Student: The target is a single-stranded DNA-binding protein from an unclassified Caudoviricetes phage, possibly just one domain of it.

Target: MGKVSIQKSGTFSSGSNNEFFTLADHGDSAIVTLLYDDPEGEDMDYFVVHEADVDGRRRYINCNAIGEDGETVHPDNCPLCQNGFPRIEKLFLQLYNHDTGKVETWDRGRSYVQKIVTFINKYGSLVTQPFEIIRSGAKGDQRTTYEFLPERPEDSATLEDFPEKSELLGTLILDLDEDQMFDVVDGKFTLQEERSSSRSNSRRGASPAPRRGSGRESSQGRTAERTPSVSRRTPPTRGRGF

Starting binder, a 74-residue miniprotein: DYEERFRKYGYSSMEEVARRIVEEIRRRFGITLEEADYLLGKGFFENFLQYAEDPLLSAIRYTRKRLEYLRRKQ

Folding the sequences together gives this model.
Amino acid sequence: MGKVSIQKSGTFSSGSNNEFFTLADHGDSAIVTLLYDDPEGEDMDYFVVHEADVDGRRRYINCNAIGEDGETVHPDNCPLCQNGFPRIEKLFLQLYNHDTGKVETWDRGRSYVQKIVTFINKYGSLVTQPFEIIRSGAKGDQRTTYEFLPERPEDSATLEDFPEKSELLGTLILDLDEDQMFDVVDGKFTLQEERSSSRSNSRRGASPAPRRGSGRESSQGRTAERTPSVSRRTPPTRGRGF
Amino acid sequence: DYEERFRKYGYSSMEEVARRIVEEIRRRFGITLEEADYLLGKGFFENFLQYAEDPLLSAIRYTRKRLEYLRRKQ
């Protein structure tokens, strides 16, 4: 029952596909295939999230304020909304990186929704159209852009030709319940198993989650991420907080 | 849009909304004014009032949830 084949050594690791895609420096590039084949873009991984520090790392947390219709906002359903954590619209592009041989996730702002819709309209299915993505911008440069150069199409490609995409909710995007969100608010939330007790234990996982004292999303630049079209057609794939 | 909601509930400004809500929370839950102000925070009103049909009821529900959570964590 617990025995495994030694010929399979190195293949049994769990959680294998939760890596972010990044290009670190100016001129860095990769050849990728966006792992989506829906002609209406309804399979896009589009979420409304919050950001918080958890165990010393910046993490995405699924917002519980979005109704089942994917459009109605119910802030009373989300302790993070109620504590002034901004709602952030994020597109999580799962892609096969041909340079690493892995499925990786590229977190992009709302402005990429229109770019992806344009690609779907032009190429039909994204899974058949590899791109070379090239970074233009020095490390840390806020004006960084990415150029997409189409590669030779693979017209017969399907999602089955690639490693399986990750389930983002519950992995890269934390799916927290009400009490866990209050733990985040208080800077007490941790992913360590021994600290999941509901009893009143004083936790040393007190690395503070950022408290968003203002919580204002109307300050300059923040609202510029709202670029509408495809985001409204993506089915709600988020969480159980409703 | 906020001004219409303020008139509907008899408030003349956002500051008055916040003050009246914090005072009612203090009275209803038997907590200090400092505790009520802490629980509700500045960003709460700015995010909440965009969506809440009844801001006082929303604040009451939130405060109840928050206090129940704090009791569970004792």
């Amino acid at each position: 029952m617990g025995k495994v084949s030694i010929q399979k050594s190195g293949t049994f690791s769990s959680g294998s596909n939760n890596e972010f895609f990044t290009l670190a420096d100016h001129g860095d590039s990769a050849i990728v295939t966006l792992l989506y084949d829906d002609p209406e873009g309804e399979d896009m991984d589009y979420f409304v999230v919050h950001e918080a520090d958890v165990d010393g790392r910046r993490r995405y947390i699924n917002c519980n304020a979005i109704g089942e219709d994917g459009e109605t906002v119910h802030p009373d359903n989300c302790p993070l909304c109620q504590n002034g954590f901004p709602r952030i619209e994020k597109l999580f592009l799962q892609l096969y990186n041909h340079d690493t041989g892995k499925v990786e996730t590229w977190d992009r702002g709302r402005s990429y929704v229109q770019k992806i819709v344009t690609f779907i309209n032009k190429y039909g299915s994204l899974v058949t159209q590899p791109f070379e993505i090239i970074r233009s911008g020095a490390k840390g440069d806020q004006r960084t852009t990415y150029e997409f150069l189409p590669e030779r199409p693979e017209d017969s490609a399907t999602l089955e030709d690639f490693p399986e995409k990750s389930e983002l909710l519950g992995t890269l995007i934390l799916d927290l319940d009400e009490d866990q969100m209050f733990d985040v608010v208080d800077g007490k939330f941790t992913l360590q198993e021994e600290r999941s007790s509901s009893r009143s234990n004083s936790r040393r996982g007190a690395s503070p989650a950022p408290r968003r004292g203002s919580g204002r999303e109307s300050s300059q630049g923040r609202t510029a991420e709202r670029t509408p079209s495809v985001s409204r057609r993506t089915p709600p794939t988020r969480g159980r907080g409703f | 849009d906020y001004e219409e909601r303020f008139r509907k509930y008899g408030y003349s400004s956002m500051e008055e909304v916040a003050r009246r809500i914090v005072e009612e929370i203090r009275r209803r839950f038997g907590i200090t004014l400092e505790e009520a102000d802490y629980l509700l925070g500045k960003g709460f009103f700015e995010n909440f009032l965009q969506y809440a049909e009844d801001p006082l009821l929303s604040a009451i529900r939130y405060t109840r949830k928050r206090l129940e959570y704090l009791r569970r964590k004792q």

How does the binder sit?

Tutor: All structures and binding changes here are computed predictions, not observations. Two binder helices make the interface. On helix 4, F44, F48 and Y51 cover the target's V73, P75, D76, Q82 and R87. On helix 5, Y62 and Y69 rest against the target's F182, while K65, R66, R72 and K73 form salt bridges with its E178, D186, D179 and D183, respectively.

Student: Is a binder with F44Y and E46D predicted to outperform this one?

Tutor: Yes, so both mutations are kept. The binder settles a little differently, and Y44 extends beyond the target's Q82 to N83 and G84. Binder N47 gains a hydrogen bond to the backbone of target C81. Position 46, also on helix 4, makes no lasting contact either way, but the mutations' effects can't be separated.

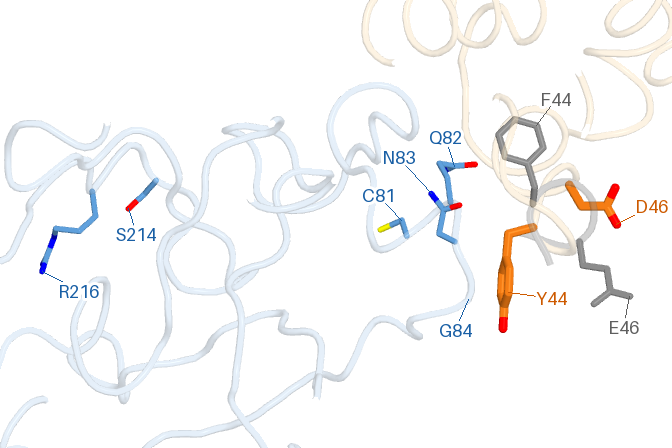
F44Y and E46D with target C81, Q82, N83 and G84, showing old side chains in gray, new ones in orange and target residues in blue. Only one of the repeated predictions is pictured each time, with dashes for its possible hydrogen bonds; the text goes by what most predictions agree on, which may be fewer bonds.

Student: If Y51S and R66Y are added, is predicted binding stronger or weaker?

Tutor: Much weaker, and the binder sits differently. Serine gives up tyrosine's contacts with target V73 and R87, only grazing P75. Y66 still meets target F182, but a neutral hydrogen bond replaces the salt bridge to D186. Either loss could matter.

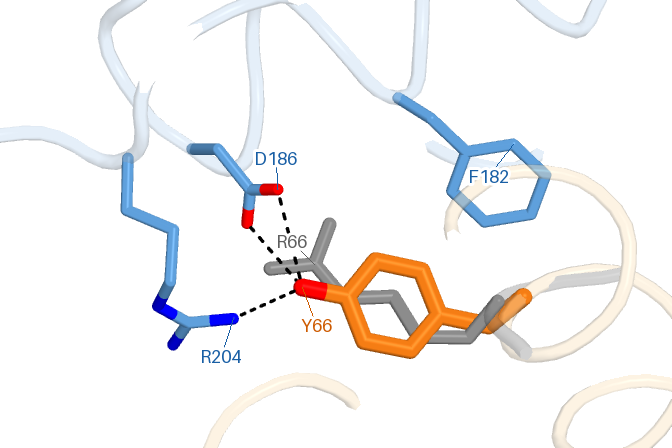
R66Y with target F182 and D186, the old binder overlaid on the new pose.

Student: Where do G41V and F48L fall: stronger, weaker or unchanged?

Tutor: Far weaker in the prediction, with no reliable placement of the binder. Valine may crowd the loop where G41 brushes target Q82 and N83, or leucine may poorly replace the ring lying against P75, D76 and Q82.

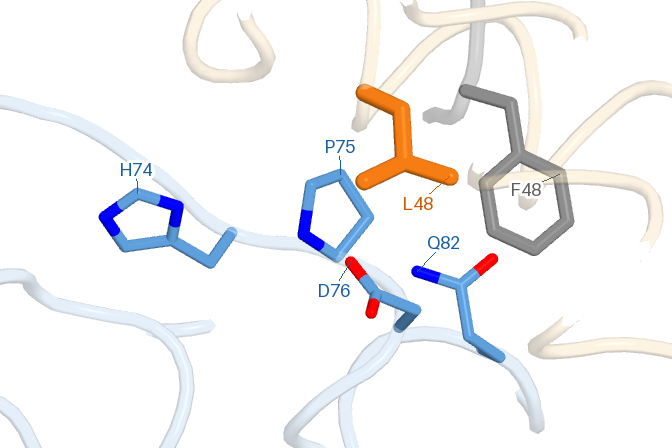
F48L with target P75, D76 and Q82, the variant overlaid on the earlier pose.

Student: Are Y44W and R66F expected to beat the best design so far?

Tutor: No, they do far worse, leaving the binding position uncertain. Tryptophan may be too bulky beside target Q82 to G84, and phenylalanine cannot form arginine's salt bridge to target D186.

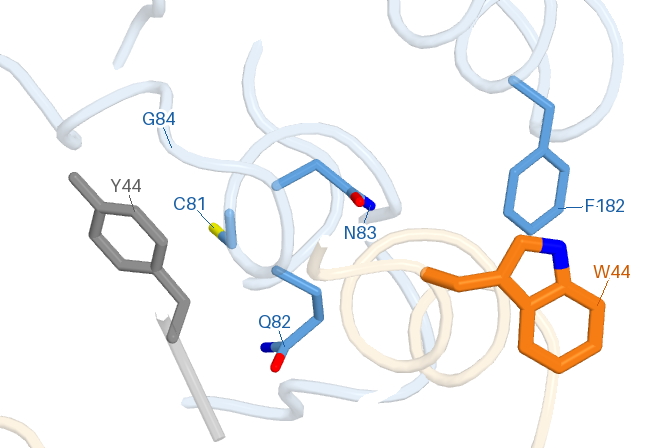
Y44W with target Q82, N83 and G84, the variant overlaid on the earlier pose.

Student: Would L40Y with K65F give a stronger or weaker binder?

Tutor: A much weaker one, by prediction, with no dependable fit. L40, on helix 3, only skims target Q82. K65 hydrogen-bonds to the target's D76 backbone and N77 and pairs with E178. Phenylalanine can do none of that, making it a suspect, though this round doesn't isolate it.

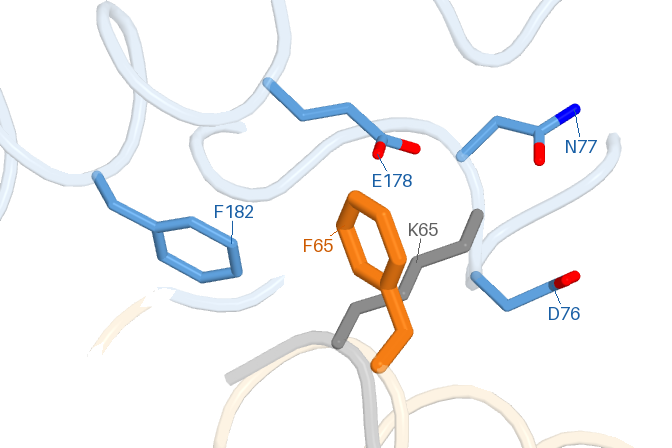
K65F with target D76, N77, E178 and F182, the variant overlaid on the earlier pose.

Student: How would you sort F48G with R66M?

Tutor: As far weaker in predicted binding, again without a trustworthy arrangement. Glycine removes the side chain covering target P75, D76 and Q82. Methionine has much of arginine's length but no charge to offer target D186.

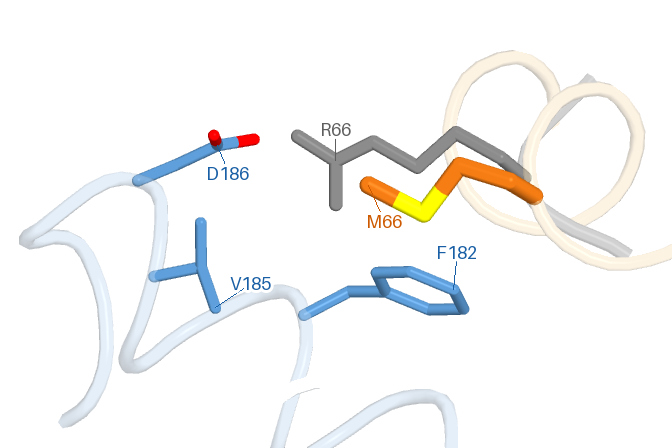
R66M with target F182 and D186, the variant overlaid on the earlier pose.

Student: Does N47Q alone improve on the best design so far?

Tutor: No, predicted binding is weaker. On helix 4, N47 touches target P75 and hydrogen-bonds to the C81 backbone. Glutamine, one carbon longer, loses both and lies against G84. The binder moves, and its Y51 leaves target V73. The extra length seems to suit this arrangement poorly.

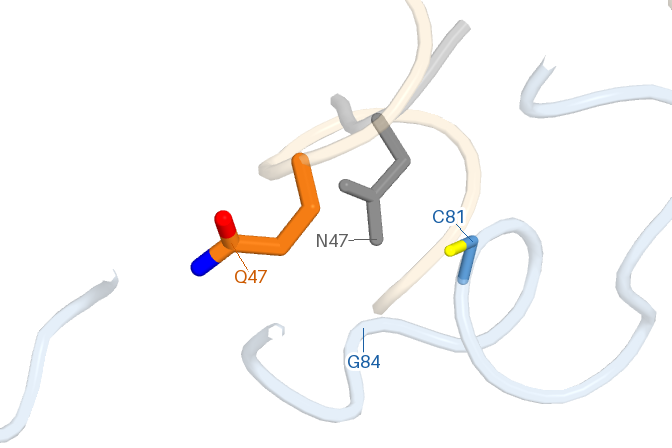
N47Q with target C81 and G84, the old binder overlaid on the new pose.

Student: With N47A and Y51S, is the modelled binding stronger or weaker?

Tutor: Neither; it is comparable, so the pair isn't kept. A47 nestles against target C81 and Q82, and S51 touches P75. Both side-chain hydrogen bonds go, but binder Y44 and A52 gain backbone bonds to target Q82 and V73, and binder R61 pairs with target D76. These may compensate. Y51S is tolerable here, which casts suspicion on R66Y in the earlier pair.

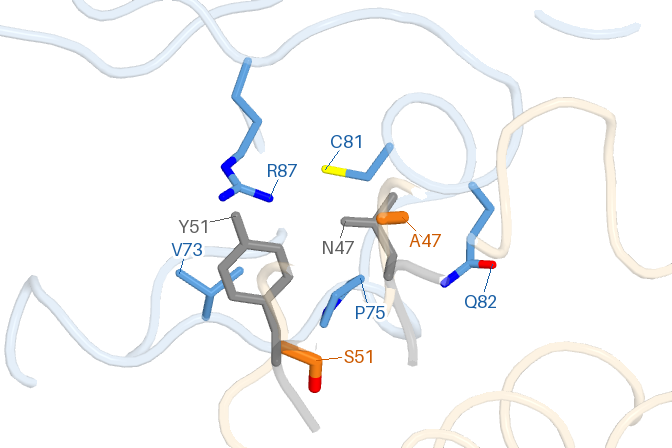
N47A and Y51S with target V73, P75, C81, Q82 and R87.

Student: Is F48M stronger, weaker or unchanged?

Tutor: Stronger in the prediction, and it carries forward. Methionine keeps contact with target D76 and Q82 but leaves P75. The backbones of binder L40 and K42 gain hydrogen bonds to Q82. Perhaps this flexible, unbranched side chain lets the neighboring loop settle closer while still filling the space.

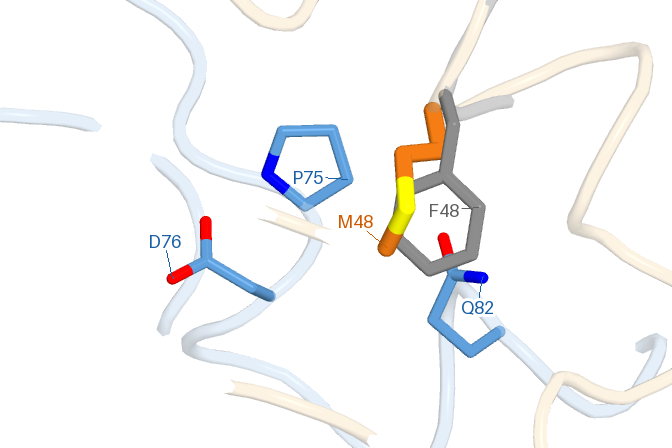
F48M with target P75, D76 and Q82, the old binder overlaid on the new pose.

Student: Is K65L predicted to outperform that design?

Tutor: No, it falls far short. Leucine touches target E178 and F182 but loses the salt bridge to E178 and the hydrogen bonds to D76 and N77. As this is a single mutation, it suggests that hydrophobic contact cannot replace lysine's charged tip, consistent with the K65F round.

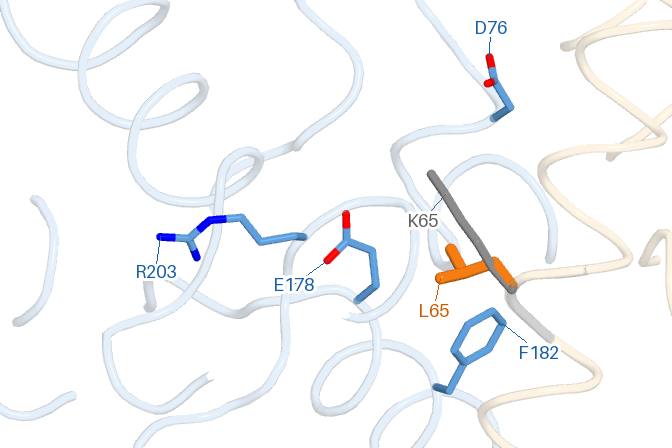
K65L with target D76, E178 and F182, the old binder overlaid on the new pose.

Student: Would E35D with Y44F strengthen or weaken binding?

Tutor: The prediction is stronger, and both stay, restoring the original F44. Position 35, on helix 3, has no stable contact with the target, and by now either ring at 44 only brushes target Q82. Binder M48 trades target D76 for P75. The contacts don't really explain the gain.

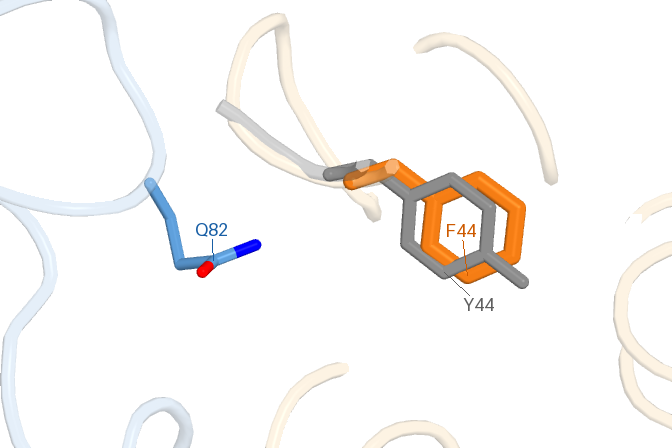
Y44F with target Q82.

Student: Which way do K42N and N47S go, if either?

Tutor: Toward much weaker predicted binding, with the binder placed differently. In the loop, K42's backbone bond to target Q82 disappears, and N42 meets target P228 instead. N47, which by now hydrogen-bonds to target Q82 and R87, becomes a serine that hardly reaches C81 and Q82. Losing these anchors may explain the move.

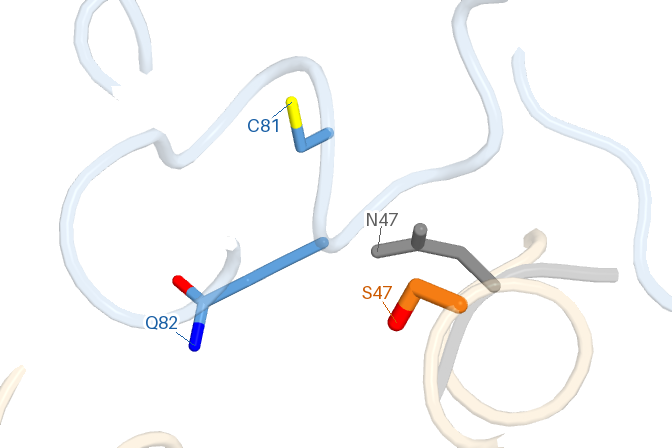
N47S with target C81 and Q82, the old binder overlaid on the new pose.

Student: Is Y69V expected to beat the best design so far?

Tutor: No, it does far worse, and no convincing complex emerges. On helix 5, Y69 lies against target D179 and F182 and hydrogen-bonds to D183 and D186. Valine has neither the reach nor the hydroxyl, and suits helices less well, so any of these may contribute.

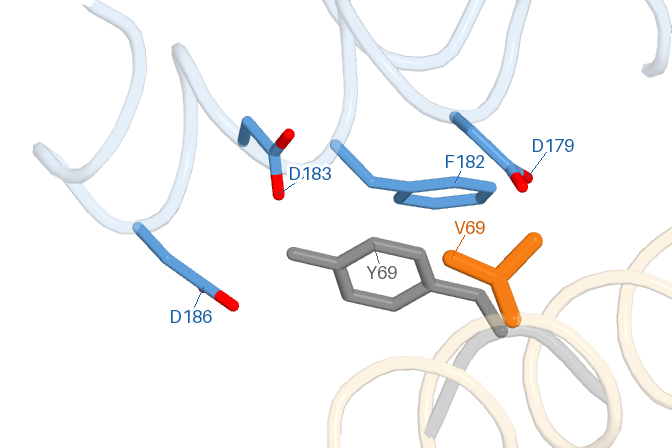
Y69V with target D179, F182, D183 and D186, the variant overlaid on the earlier pose.

Student: Stronger or weaker with G41H and Y51W?

Tutor: Much weaker, as modelled. H41 loses glycine's light touch on target Q82 and N83, and position 51 moves from target V73 to P75. The binder slides, and its L40, K42 and G43 all lose their backbone bonds to Q82. Either larger residue could be disturbing that fit.

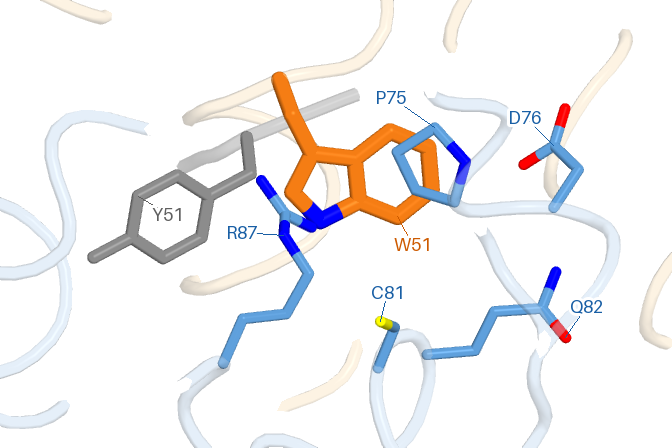
Y51W with target P75, Q82 and R87, the old binder overlaid on the new pose.

Student: How do you classify Y38R with N47Q?

Tutor: As a stronger predicted binder, so both are kept. Position 38, on helix 3, makes no persistent contact before or after. Q47 keeps the hydrogen bond to target R87, drops the one to Q82 and rests against C81, while binder F44 gains a backbone bond to Q82. N47Q hurt earlier, so its effect may depend on neighbors such as M48, or Y38R may supply the gain.

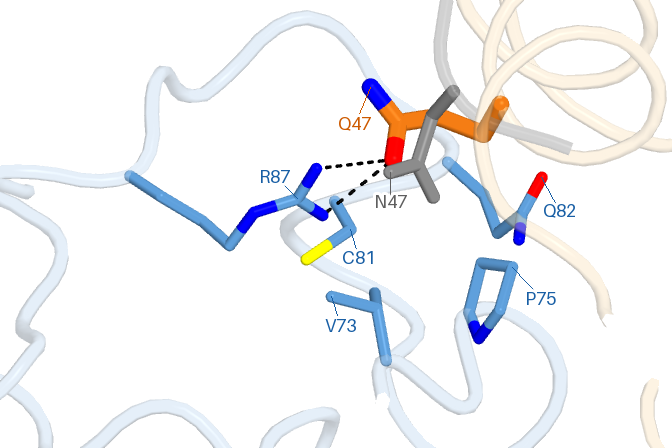
N47Q with target C81, Q82 and R87.

Student: Which design is best overall?

Tutor: That last one, predicted to bind far better than the start, with a confidently modelled interface. It carries E35D, Y38R, E46D, N47Q and F48M.

Final binder: DYEERFRKYGYSSMEEVARRIVEEIRRRFGITLEDADRLLGKGFFDQMLQYAEDPLLSAIRYTRKRLEYLRRKQ

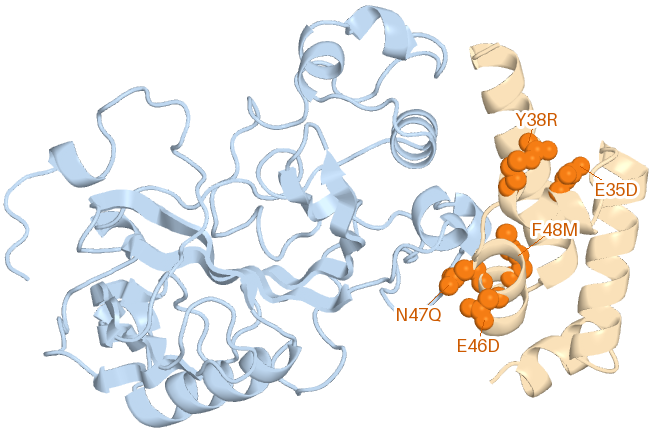
The final complex, with the target in pale blue, the binder in pale orange and side chains that differ from the start as orange spheres.

Student: So what does this target want from a binder?

Tutor: Along helix 5, the predictions favor positive and aromatic side chains facing the target's acidic residues and F182. The clearest evidence is for K65, bridging target D76, N77 and E178, and for Y69, against F182 and D183. Binder R61, Y62, R66, R72 and K73 complete this face, though R66 changes only in pairs and the others go untested.

Around target Q82, they favor a close backbone fit from binder positions 42 to 44, with flexible methionine at 48. Q47 and Y51 cover target C81, R87, V73 and P75, but the choices there depend on context.

They disfavor a hydrophobic residue at 65 or a small one at 69. With less certainty, because those mutations come in pairs, they also argue against removing the charge at 66, enlarging G41, or putting tryptophan at 44 or 51.